The target was a YabP/YqfC family sporulation protein from Brevibacillus.

Target sequence: MSNKHELIMVNRNKVQVSGVKDIVSLDDTSITLETTNGFLEVSGEKLKVTNLNLETGEVSIIGEVVEIKYLT

Starting antibody Fv, numbered sequentially along each chain: VH: QVQLQQWGAGLLKPSETLSLTCAVYGGSLSGNFWSWIRQPPGKGLEWIGEILQSRVTYYNPSLKSRVTISVDTSKNQFSLKLSSVTAADTAVYYCARTPSDTLDGPFLNWGQGTLVTVSS VL: DVVMTQSPLSLPVTPGEPASISCRSSQSLLSIDGKNYLDWYLQKPGQSPQLLIYLASNRFSGVPDRFSGSGSGTDFTLKISRVEAEDVGVYYCMQNLRLPYTFGQGTKVEIK

Nothing was measured in the lab, and every structure and effect below was a computational prediction.

Heavy F33R, in CDR-H1, ranked worse than the starting design. The phenylalanine had rested against target K48. Arginine kept that contact but brought a positive charge close to the lysine, a likely source of repulsion. Hydrogen bonds from heavy L103 to target K46 and from light S31 to target E64 also disappeared.

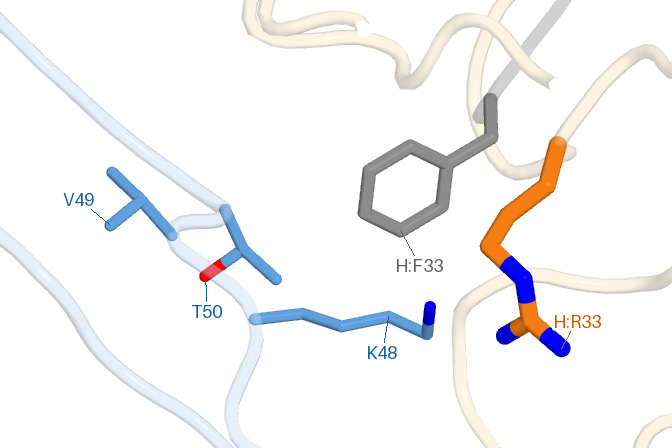
Heavy F33R near target K48, V49 and T50, with the old side chain in gray, the new one in orange and target residues in blue. In every panel, a dashed line is a polar contact in that particular model; some don't hold up in repeat predictions, and the text doesn't count them.

With heavy Y58M, in CDR-H2, the modelled interaction got weaker. The tyrosine had lain against target L26 and K48 while hydrogen bonding to the backbone of target V49. Methionine, which has neither ring nor hydroxyl, kept only the L26 contact. The antibody also settled into a different pose, suggesting that the tyrosine helped set its orientation.

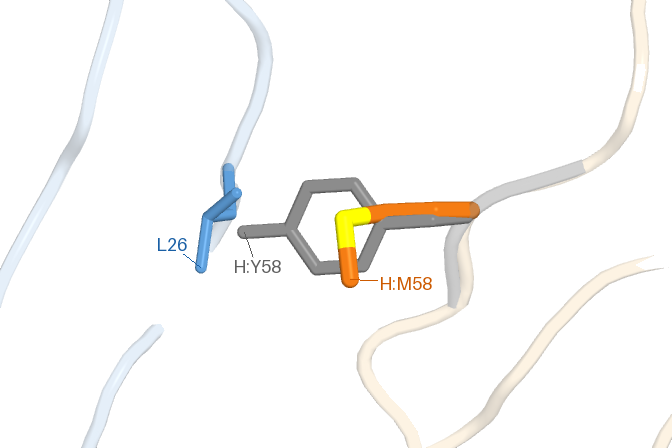
Heavy Y58M beside target L26, with the old binder superimposed on the new pose.

Heavy F33D + heavy Y58L was computed to be strongly unfavorable. This variant could not be placed reliably on the target, so its contacts were unknown. Removing both aromatic neighbors of target K48 was a plausible cause, though the mutations could not be judged separately.

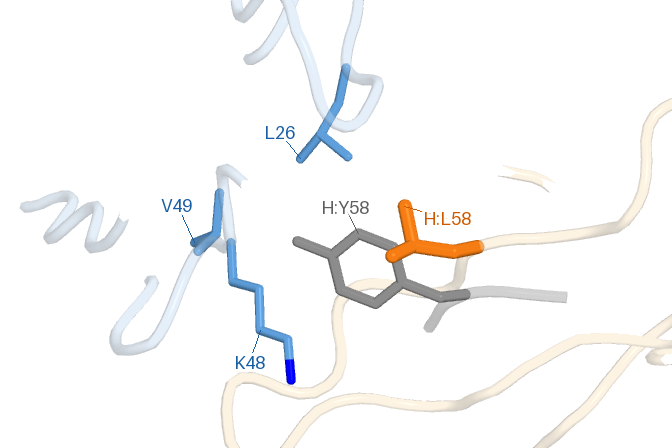
Heavy Y58L with target L26, K48 and V49.

Predicted affinity rose with heavy V56I + light L99V, which replaced the start as the working design. In CDR-H2, isoleucine touched target V49 and L52 as valine had, perhaps filling that hydrophobic patch better with its extra carbon. In CDR-L3, the smaller light V99 stopped packing against target D28 but held on to it through a backbone hydrogen bond. New hydrogen bonds joined heavy S54 to the target T50 backbone and light Y37 to target E64, while heavy F33 reached target I62. Neither mutation could be credited alone.

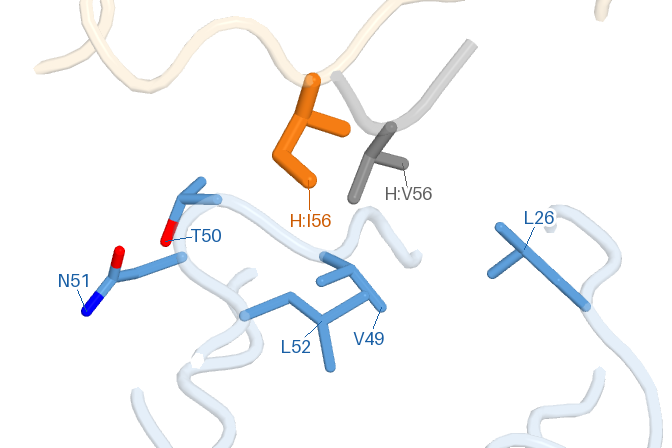
Heavy V56I among target L26, V49, T50, N51 and L52.

Light Y101H, in CDR-L3, had a large negative predicted effect. The tyrosine had formed a hydrogen bond with target K48, whereas the shorter histidine only grazed it. Heavy S54 and light S31 lost their bonds to target T50 and E64, and new CDR-H2 contacts with target L52 did not compensate. The lysine appeared to need a partner with tyrosine's reach.

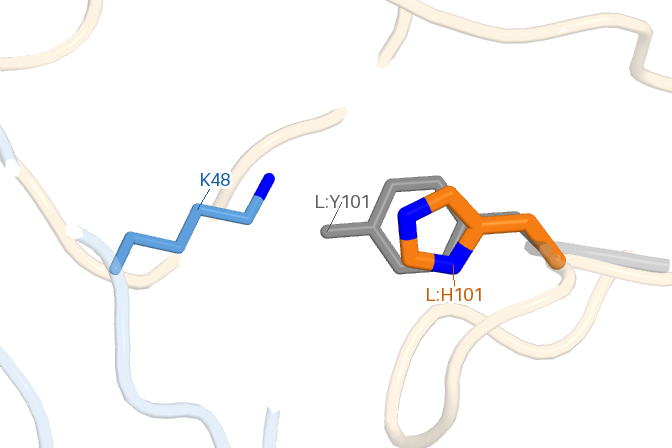
Light Y101H beside target K48.

Heavy I56R + light Y37K ranked far below the working design and gave no trustworthy pose. The isoleucine had covered target V49 and L52, and the CDR-L1 tyrosine had leaned on target K46 while bonding to target E64. A charge on the hydrophobic patch, a lysine facing another lysine, or both could have been responsible.

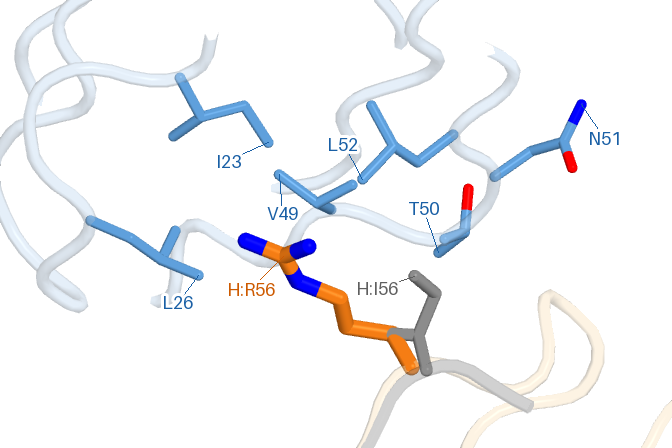
Heavy I56R overlaid on the earlier design's pose, with target I23, L26, V49, T50, N51 and L52.

Predicted affinity fell sharply for light S31H + light R98T, and the antibody's placement became uncertain. In the working design, the CDR-L1 serine had hydrogen bonded to target E45 and E64, and the CDR-L3 arginine had formed a salt bridge with target D28. Histidine may have been too bulky for the serine's place, and neutral threonine could not replace the charge pair.

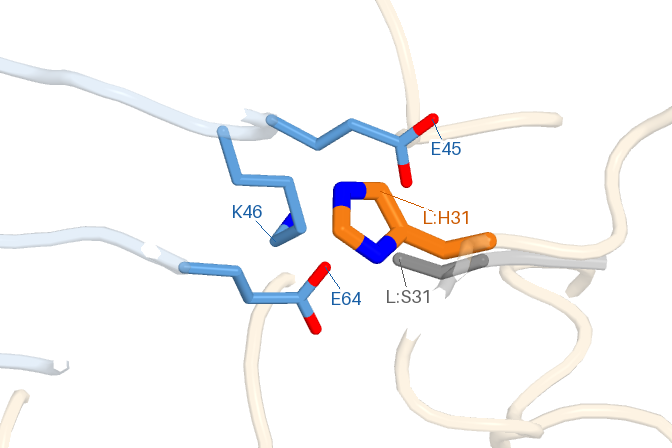
Light S31H overlaid on the earlier design's pose, with target E45, K46 and E64.

Light I32R, in CDR-L1, was computed to be unfavorable. Like isoleucine, arginine lay against target E45 and E64 and bonded to E45 through its backbone. It added a backbone bond to E64 and a contact with target V66. These local gains did not explain the result, although heavy S54 and light Y37 did lose their hydrogen bonds to target T50 and E64.

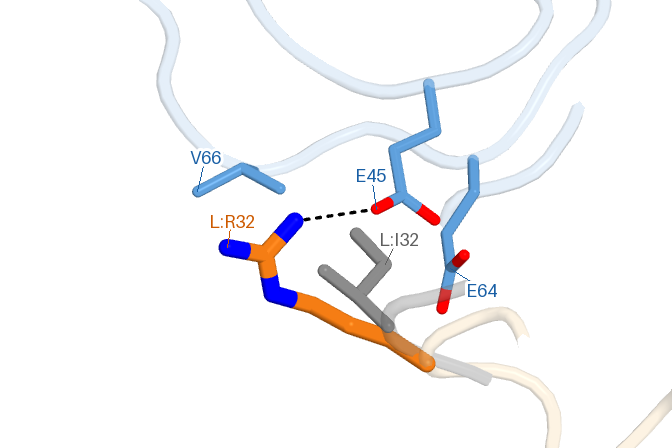
Light I32R with target E45, E64 and V66.

Heavy F33T weakened the modelled interaction. Phenylalanine had touched target K48 and I62, but threonine made no lasting contact, and the nearby CDR-H2 contacts shifted. Since both a long charged residue and a small neutral one had ranked worse here, the ring's broad packing surface probably mattered.

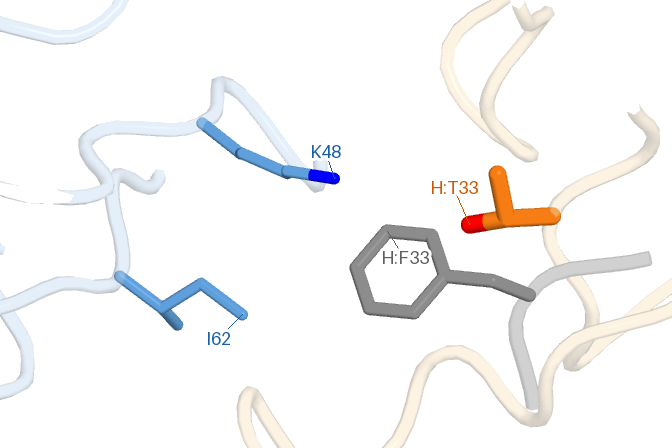
Heavy F33T with target K48 and I62.

For light I32R + light D33E the predicted effect was positive, and both mutations entered the working design. Light R32 retained the backbone bond to target E45 and packed against target V66 instead of the two glutamates. Light E33, like the aspartate before it, sat against target E64 despite their shared charge. Light Y37 kept its bond to E64 this time and also packed against it. Because I32R alone had been unfavorable, D33E apparently made the difference, perhaps by giving the acidic group more freedom. Its effect without the arginine was untested.

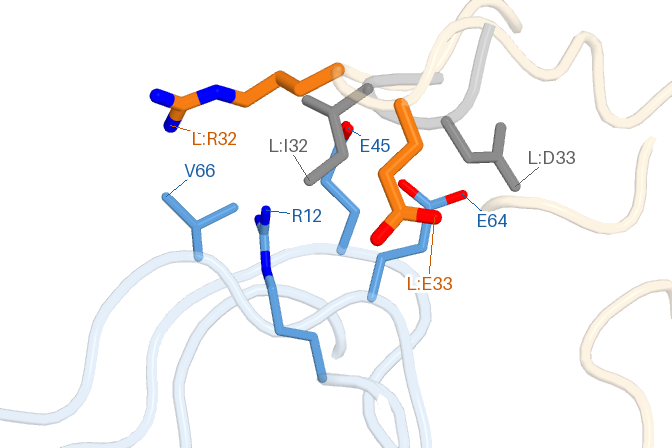
Light I32R + light D33E with target R12, E45, E64 and V66.

The modelled interaction got stronger with heavy L52N, in CDR-H2, and the mutation was carried forward. Leucine had simply rested on target T50, whereas asparagine hydrogen bonded to the backbone of target V49 and T50. Heavy S54 traded its T50 bond for bonds to target N51 and the target L52 backbone. A small amide, able to donate and accept hydrogen bonds, seemed well suited to this strand's available backbone.

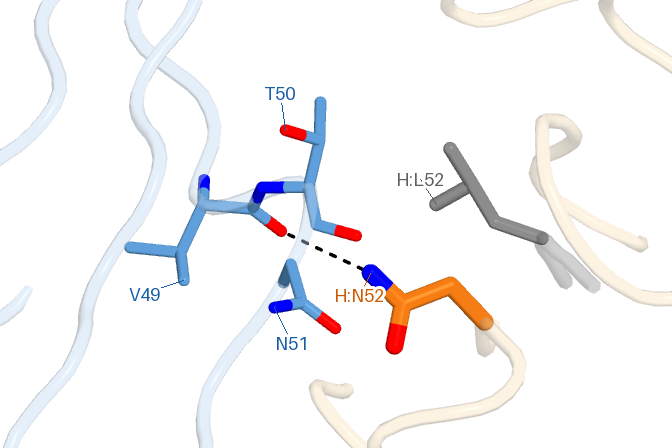
Heavy L52N alongside target V49, T50 and N51.

Heavy S54Y lowered predicted affinity. Tyrosine preserved the hydrogen bond to target N51 and spread over target T50, N51 and L52, but lacked serine's bond to the L52 backbone. Heavy I56 also lost touch with that leucine. The ring may have disturbed the close fit of CDR-H2 along the strand.

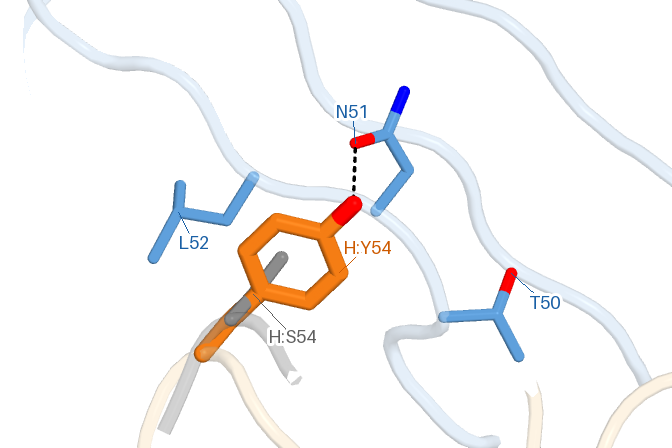
Heavy S54Y alongside target T50, N51 and L52.

Heavy N52D + heavy T102V ranked much worse. Aspartate only brushed target V49 and T50, where asparagine had bonded to the backbone, and heavy S54 and I56 lost their contacts with target N51 and V49, respectively. In CDR-H3, threonine had hardly reached target I62, and valine found no consistent partner. The contacts pointed to the loss of asparagine's hydrogen bond donor, though neither mutation was tried alone.

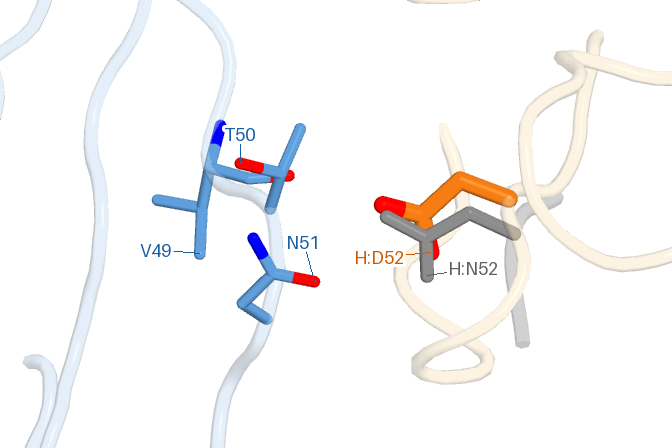
Heavy N52D with target V49, T50 and N51.

Light N96D + light V99Y left predicted affinity essentially unchanged and was not kept. Both CDR-L3 positions maintained their backbone hydrogen bonds, to target K46 and D28 respectively, and tyrosine lay against D28 as valine by then did. Aspartate added a salt bridge to K46, while heavy Y58 lost its packing against target K48. The effects may have been small, or may have cancelled.

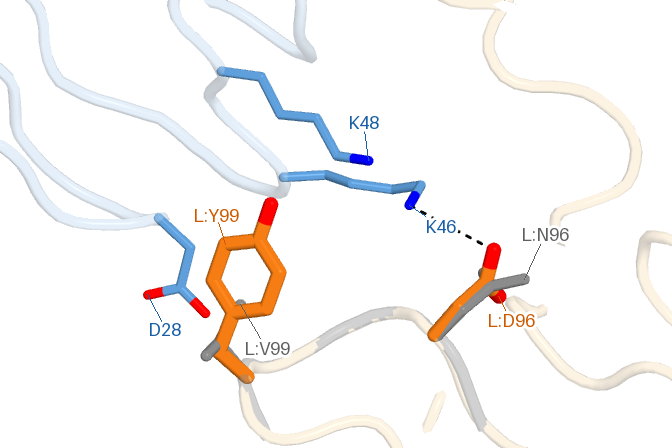
Light N96D + light V99Y with target D28, K46 and K48.

Heavy S54G + light E33L made the modelled interaction much weaker. Glycine formed a backbone-to-backbone bond with target T50 but gave up serine's bonds to target N51 and L52. Leucine still touched target E64 and removed the like-charge pairing, yet lost the backbone bond that light E33 had been making there. The salt bridge between light R98 and target D28 also broke. The loss could not be assigned to either mutation.

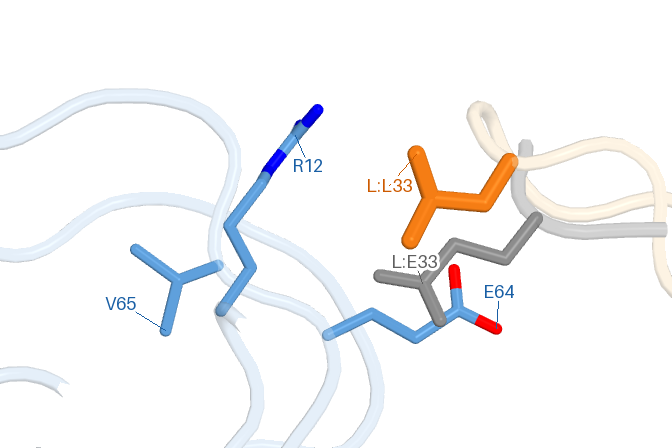
Light E33L with target R12, E64 and V65.

The best design combined heavy L52N + heavy V56I + light I32R + light D33E + light L99V. It ranked far better than the start and had a confidently predicted interface.

Final sequence: VH: QVQLQQWGAGLLKPSETLSLTCAVYGGSLSGNFWSWIRQPPGKGLEWIGEINQSRITYYNPSLKSRVTISVDTSKNQFSLKLSSVTAADTAVYYCARTPSDTLDGPFLNWGQGTLVTVSS VL: DVVMTQSPLSLPVTPGEPASISCRSSQSLLSREGKNYLDWYLQKPGQSPQLLIYLASNRFSGVPDRFSGSGSGTDFTLKISRVEAEDVGVYYCMQNLRVPYTFGQGTKVEIK

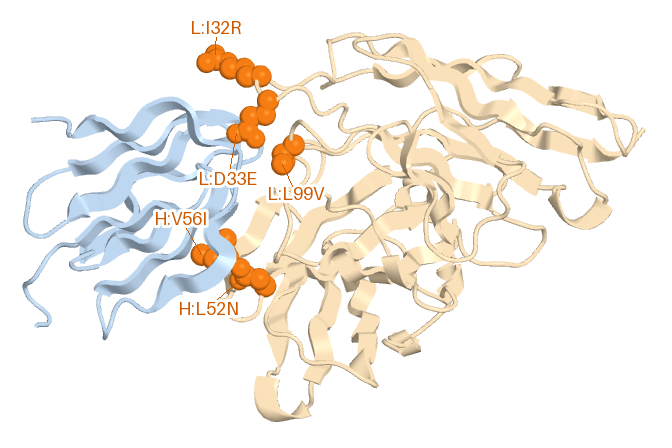
The whole final complex, with the target in pale blue, the binder in pale orange and side chains that differ from the start as orange spheres.

Overall, the predictions favored a binder that surrounded target K48 with aromatic rings at heavy F33 and Y58 and a hydrogen-bonding tyrosine at light Y101. Heavy E50, never mutated, supplied a salt bridge there. Along the target strand from V49 to L52, they favored small, neutral polar side chains at heavy N52 and S54, next to hydrophobic heavy I56. Around target E45, K46 and E64, the preferred design kept the hydroxyls of light S31 and Y37 and paired light R32 with E33. At target D28 it used a positive charge from light R98 and the backbone of light 99, where several side chains were tolerated.

The predictions argued against a positive charge beside target K48, replacing the aromatics around it, a bulky ring at heavy 54, and light R32 without E33. Less certainly, because the evidence came from paired mutations, they also disfavored charges at heavy 52 or 56 and replacing light S31, Y37 or R98.